A binder for this site on NrdH-redoxin from Micromonospora has to cover a chemically mixed surface: a loop that combines nonpolar and basic side chains, a strand with backbone groups available for hydrogen bonding, and part of a helix. The binder here is an antibody Fv. All structures and binding changes below come from computational prediction, with nothing measured at the bench.

Target: MITKLFTFGYGQTCPFTGRKLDDHYATITAATEAECTALMVNLFGAGWAFPYDTPEAAGVDRFGLTEHLRLTVGPAADASREAP

Starting Fv: VH: QVQLQESGPGLVKPSETLSLTCTVSGGSVITEDDLLGWIRQPPGKGLEWIGSINYDGFTNYNPSLKSRVTISVDTSKNQFSLKMNSMTAADTAVYYCARFDERGLFYTDGDFPDLEDYWGQGTLVTVSS VL: QSALTQPPSVSGAPGQRVAISCTGSSANIGALYFVHWYQQLPRTAPKLLIYGNSNRPSGVPDRFSGSQSGTSASLVITGLQPEDEADYFCQSLDTKDKALVFGTGTKVTVL

Modelled complex:
């Protein structure tokens, strides 16, 4: 599983709630980087800015960013599938 | 601590407008993290989302109802409201107001042990001559 | 219209396991990969039972568990108790309509 962070940039709002996303980011975990990006495009279209590999790279602490969403793609949350 | 209470008429005539108010006590009506919503439940049936409004006044309505629905907030009275035009017998339901923590809308593995929605007790609205 | 389908009812004896399915589509559960569950006791408002597929708020017994796979989700009650007799609703978001969507509801009966 790979985790990616996505910043929204300026002038973006959540299409579901109307929250202003200027100082927000999304965290997506999936099997591949492409799946993480596909979820962002599915949810927000072009309404986001850049992908990052780490919170440090995204500037979470440096810019005081707030997490807007945290989603995991697929069945990774099913503990019955996690064999020893 | 935070409590929500619906108020308004229990009986509405067909074609008239329903007007309901939700009064919030024990805290502010809305903060930047809150989403205020209206939900209804016809007798013996399930829940139906009517719509929501956020801190900045962004509204989002159930597509099947949006032509008849208006949700608004009055921060000076610590209230938010539902208006629904052109009521019919099919609109007979218990109407709930609620306040949702927006964080709970998008998390699969967040750790929010105190995540909580606040709901009113519900008010029955009957549409009848 | 409703996008999440649940069986109308399920039943079990005290101590048994029951499962409630919630079937959505690629526009909701299959796009967002999460479901919340609400419990509604008779003549009361719904109460959040499970958030983010499998997380229990404080005060919810561990006999309630949830899971999500594909376009569907499941709520499981183990060790069924008489006080678990209630209506249960799944809830997600619909990405096509950008709106909240509830399931059709399941009445759990304790025999």
């Amino acid at each position: 599983m790979i985790t990616k962070l996505f910043t929204f940039g300026y002038g973006q709002t959540c299409p579901f709630t109307g929250r202003k996303l200027d100082d927000h980011y999304a965290t997506i975990t999936a099997a591949t980087e492409a799946e993480c990006t596909a979820l962002m495009v599915n949810l927000f279209g072009a309404g986001w800015a850049f992908p990052y590999d780490t919170p440090e790279a995204a500037g979470v602490d440096r810019f005081g960013l707030t997490e807007h969403l945290r989603l995991t793609v697929g069945p990774a949350a099913d503990a019955s599938r996690e064999a020893p | 601590q935070v409590q929500l209470q619906e108020s308004g008429p229990g009986l509405v005539k067909p074609s008239e407008t329903l007007s309901l108010t939700c009064t919030v006590s024990g805290g502010s009506v809305i903060t930047e993290d809150d989403l205020l919503g209206w939900i209804r439940q016809p007798p013996g049936k399930g829940l139906e989302w009517i719509g929501s409004i956020n801190y900045d006044g962004f509204t989002n309505y159930n597509p099947s109802l949006k032509s008849r629905v208006t949700i608004s907030v009055d921060t000076s009275k610590n209230q938010f409201s539902l208006k629904m035009n052109s009521m019919t017998a099919a609109d007979t339901a218990v109407y709930y107001c609620a306040r949702f923590d927006e964080r709970g809308l998008f998390y699969t593995d967040g750790d929010f042990p105190d995540l909580e929605d606040y709901w009113g007790q519900g008010t029955l609205v009957t549409v009848s001559s | 219209q409703s996008a999440l389908t649940q069986p109308p009812s399920v039943s079990g004896a005290p101590g048994q396991r029951v499962a409630i399915s919630c079937t959505g589509s690629s526009a909701n559960i299959g796009a967002l990969y999460f479901v919340h569950w609400y419990q509604q006791l008779p003549r009361t408002a719904p109460k959040l039972l499970i958030y983010g597929n499998s997380n229990r708020p404080s005060g919810v017994p561990d006999r309630f568990s949830g899971s999500q796979s594909g376009t569907s989700a499941s709520l499981v009650i183990t060790g069924l108790q008489p006080e678990d007799e209630a209506d249960y609703f799944c809830q997600s978001l619909d990405t096509k309509d950008k709106a909240l969507v509830f399931g059709t509801g399941t009445k759990v009966t304790v025999l």

Residues are numbered sequentially along each chain. At the start, heavy-chain CDR-H3 pairs with the target strand around R70, CDR-H1 and CDR-H2 meet the target loop from F16 to R19, and the light chain reaches target F16, L71 and the helix.

Step 1, light-chain D94P, is predicted to strengthen binding greatly. This CDR-L3 position only grazes target F16 with either side chain, so direct contact does not explain the gain. Elsewhere, light-chain Y33 gains a hydrogen bond to target N42 and heavy-chain F106 reaches target T17, while some packing on target L43 and L69 is lost. Proline may hold the loop in a favorable shape. This design becomes the current lead.

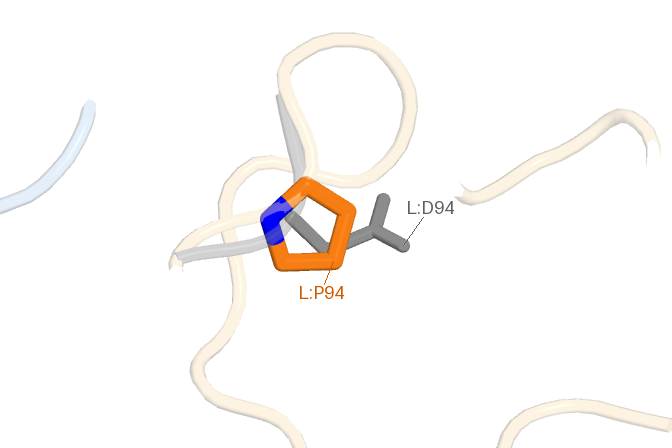
Light-chain D94P, with the old side chain gray and the new one orange; target residues, blue in close-ups, are too distant to appear here. The close-ups each come from a single predicted structure, whose polar contacts are dashed; a bond that most other predictions lack is treated as absent in the text.

In step 2, heavy-chain E102L/F106S is predicted to weaken binding sharply. Both sit in CDR-H3. Leucine forfeits the glutamate's salt bridge to target R19 and hydrogen bond to T17. Serine keeps the backbone pairing with target R70 and hydrogen-bonds to the H68 backbone, but cannot replace the ring's packing against C14, F16, T17, H68 and L69. Either loss could be responsible, and the pair is dropped.

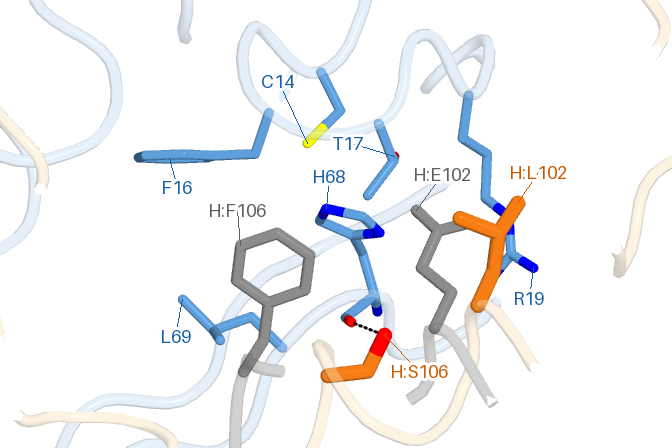
Heavy-chain E102L/F106S with target C14, F16, T17, R19, H68 and L69.

Step 3 combines heavy-chain D56N with light-chain S54G and leaves predicted binding about level. In CDR-H2, asparagine still rests against target K20 and adds a hydrogen bond to the G18 backbone. In CDR-L2, glycine gives up the serine's contacts with target R81. The effects may cancel, or both may be small. The current lead stays.

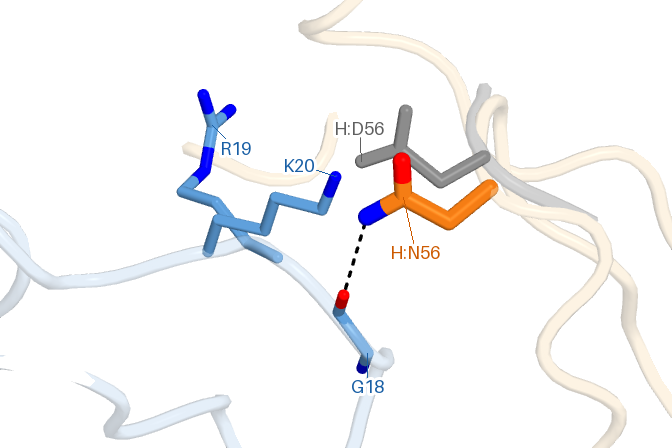
Heavy-chain D56N with target G18, R19 and K20.

Heavy-chain T108S with light-chain P94D, step 4, is predicted to weaken binding. The CDR-H3 serine keeps the strand pairing but loses another hydrogen bond to the target R70 backbone, and light-chain Y33 lets go of target N42 and L43. Reversing step 1 plausibly contributes, though this pair cannot apportion the cost. Neither mutation is kept.

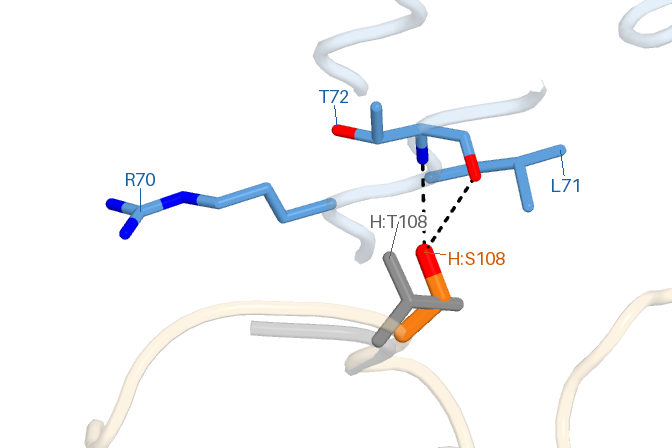
Heavy-chain T108S with target R70, L71 and T72.

For step 5, heavy-chain D111Q with light-chain F34E, the prediction is much weaker binding. Heavy-chain position 111, in CDR-H3, has no lasting contact with the target in either form. The CDR-L1 phenylalanine lies across target L69 and L71, whereas glutamate touches only L71. A charge placed against these leucines is the likelier cause, and the current lead is unchanged.

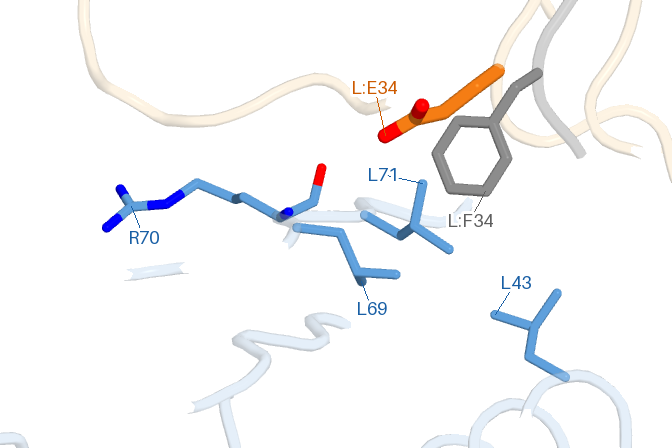
Light-chain F34E with target L43, L69, R70 and L71.

Step 6 pairs heavy-chain F106I with light-chain L93V, and predicted binding falls steeply. Valine in CDR-L3 touches target F16 as leucine did. Isoleucine retains target H68 and L69 but loses C14, F16, T17 and the backbone bond to R70. This suggests that bridging the target's loop and strand takes a broad ring as well as hydrophobicity, although the valine may share the blame. Both are discarded.

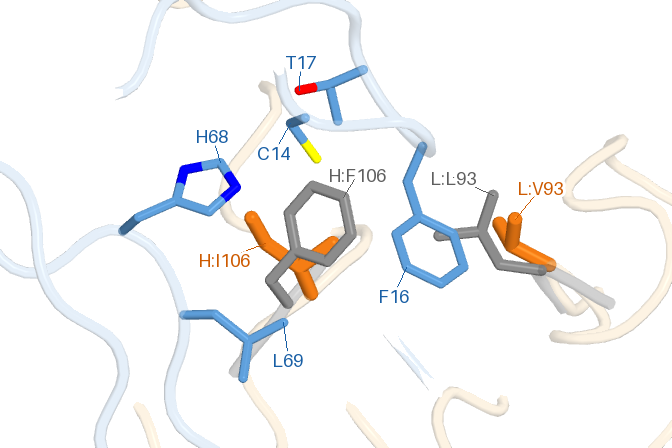
Heavy-chain F106I and light-chain L93V with target C14, F16, T17, H68 and L69.

In step 7, heavy-chain D33E with light-chain L93E is predicted to strengthen binding. The CDR-H1 acid still forms a salt bridge with target R19, and the light-chain glutamate still lies against target F16. The longer heavy-chain acid might reach the arginine more comfortably, but the contacts offer no clear explanation. Both mutations enter the current lead.

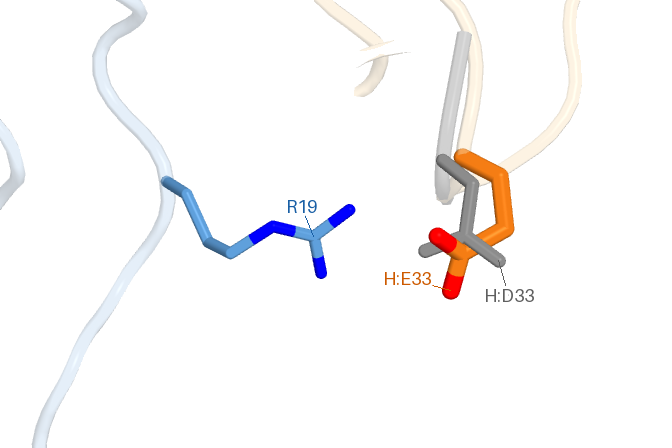
Heavy-chain D33E with target R19.

Step 8 takes heavy-chain T108S alone, which is predicted to weaken binding. Serine preserves the hydrogen bonds to target R70 and T72 and the packing on L71, though neighboring heavy-chain Y107 loses contact with target H68. Threonine's branched side chain favors an extended backbone, so it may steady the strand pairing. Threonine stays.

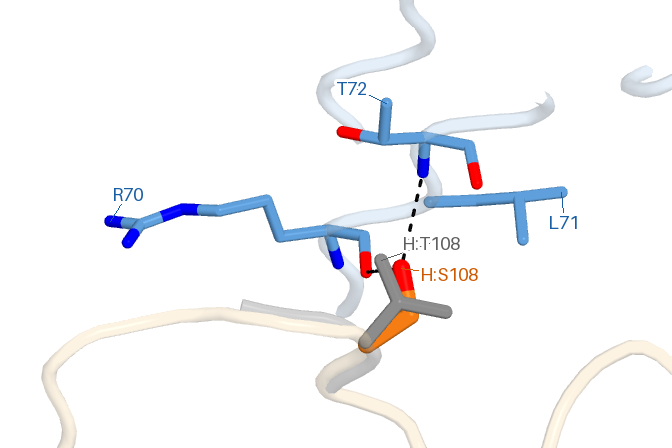
Heavy-chain T108S beside target R70, L71 and T72.

With heavy-chain E102Y and light-chain K98L, step 9 gives a large predicted loss. Tyrosine leans on target R19 but makes neither the salt bridge nor the hydrogen bond to T17. In CDR-L3, leucine loses the lysine's packing on target P15 and F16. Hydrogen bonds from heavy-chain E32 to target R19 and heavy-chain N54 to target G18 also vanish, suggesting a looser hold on the whole loop. The pair is set aside.

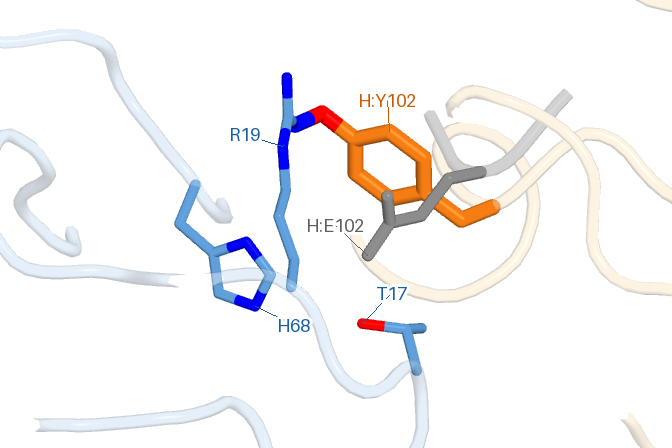
Heavy-chain E102Y with target T17, R19 and H68.

Light-chain P94R, step 10, makes little difference to predicted binding. Arginine, like proline, only brushes target F16. Since a flexible residue does about as well, the gain in step 1 may owe more to removing aspartate than to proline's rigidity. The current lead keeps proline.

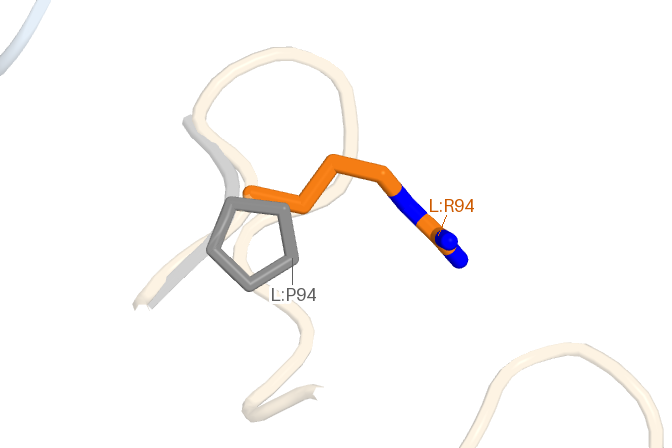
Light-chain P94R, with no target residue near enough to draw.

Step 11, heavy-chain E102D/Y107I, is predicted to weaken binding. The shorter acid keeps a salt bridge to target R19 but no longer reaches T17, and heavy-chain E33 loses its own bridge to that arginine. Isoleucine packs along target E67, L69 and R70 without the tyrosine's hydrogen bonds to E67 or contact with H68. Either CDR-H3 mutation could account for the result, and neither is adopted.

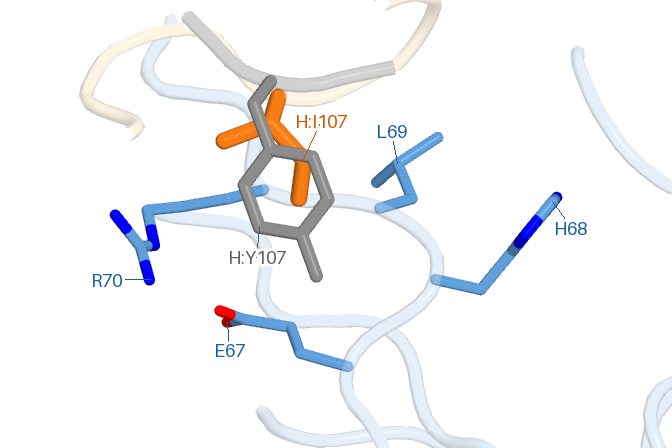
Heavy-chain Y107I with target E67, H68, L69 and R70.

In step 12, heavy-chain Y107H/D109Y lowers predicted binding. Histidine keeps most of the tyrosine's contacts, missing the hydrogen bond to the target E67 backbone. The new tyrosine, also in CDR-H3, rests on target T72, giving up the aspartate's hydrogen bond there and its packing on R70. Removing an acid beside that arginine may matter, as may the smaller histidine ring. The current lead stands.

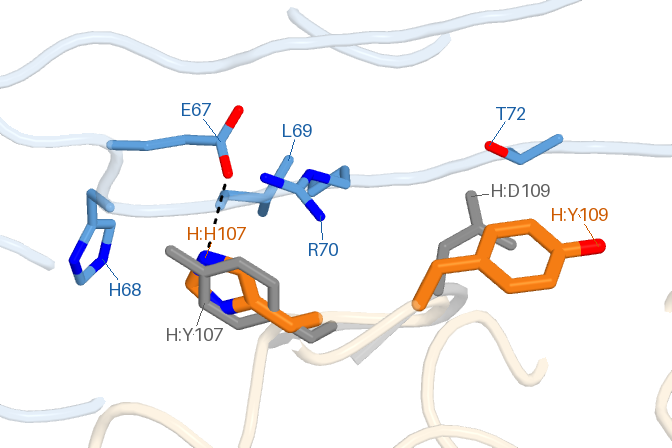
Heavy-chain Y107H/D109Y with target E67, H68, L69, R70 and T72.

Heavy-chain Y107F with light-chain E93Q, step 13, is predicted to strengthen binding. Phenylalanine loses the hydrogen bonds to target E67 but keeps its packing on E67, H68 and R70 and adds L69. Glutamine stays against target F16, now without a charge beside that nonpolar ring. Either reduction in polarity could help, and both carry forward into the current lead.

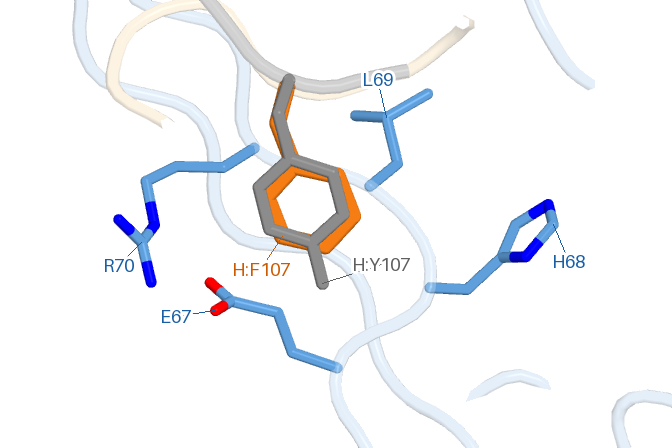
Heavy-chain Y107F with target E67, H68, L69 and R70.

Step 14, heavy-chain F107Q, is predicted to weaken binding. Glutamine touches only target R70, losing E67, H68 and L69. As a lone mutation, it supports the inference that the ring's broad packing is useful here, and phenylalanine is retained.

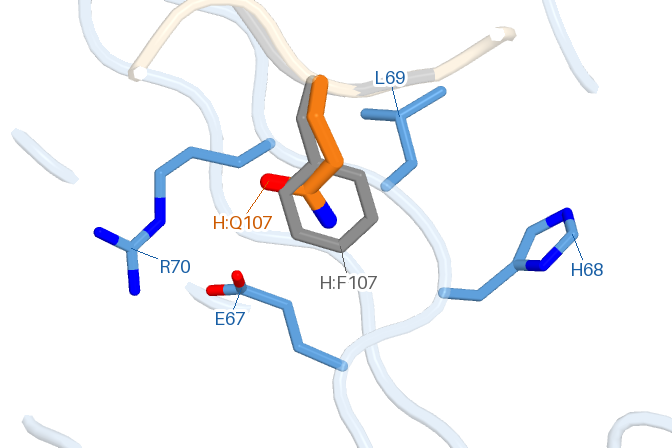
Heavy-chain F107Q with target E67, H68, L69 and R70.

In step 15, heavy-chain E102Q with light-chain F34I is predicted to weaken binding greatly. Glutamine keeps the hydrogen bond to target T17 and the packing on T17 and R19, but cannot form the salt bridge. Isoleucine touches target L71 and misses L69, as glutamate did in step 5. Lost charge pairing, lost aromatic reach or both may be the cause. Neither mutation is kept.

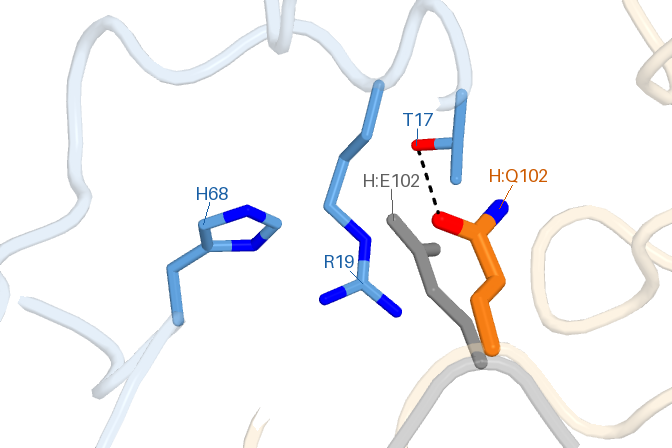
Heavy-chain E102Q with target T17, R19 and H68.

The best design is the one from step 13, carrying heavy-chain D33E/Y107F and light-chain L93Q/D94P. It is predicted to bind far more strongly than the start, and its interface is modelled with confidence.

Final Fv: VH: QVQLQESGPGLVKPSETLSLTCTVSGGSVITEEDLLGWIRQPPGKGLEWIGSINYDGFTNYNPSLKSRVTISVDTSKNQFSLKMNSMTAADTAVYYCARFDERGLFFTDGDFPDLEDYWGQGTLVTVSS VL: QSALTQPPSVSGAPGQRVAISCTGSSANIGALYFVHWYQQLPRTAPKLLIYGNSNRPSGVPDRFSGSQSGTSASLVITGLQPEDEADYFCQSQPTKDKALVFGTGTKVTVL

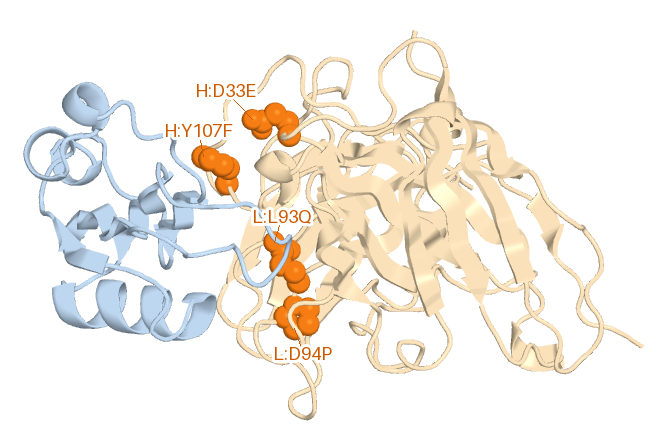
The final complex, with the target pale blue, the binder pale orange and side chains that differ from the start as orange spheres.

The predictions favor a binder that holds the target's loop and strand together through CDR-H3. Heavy-chain F106 spans the two, heavy-chain F107 lays a ring along target E67 to R70, and heavy-chain T108 supports the backbone pairing. Target R19 is met by glutamates at heavy-chain 33 and 102, the latter long enough to reach target T17 too. On the light chain, the favored pattern is an aromatic at 34 over target L69 and L71, glutamine at 93 and lysine at 98 against target F16, and proline or arginine at 94.

The clearest things to avoid, each isolated by a single mutation, are aspartate at light-chain 94, glutamine at heavy-chain 107 and serine at heavy-chain 108. Every design that replaces heavy-chain E102, heavy-chain F106 or light-chain F34 is also predicted to bind more weakly, though that evidence comes entirely from paired mutations.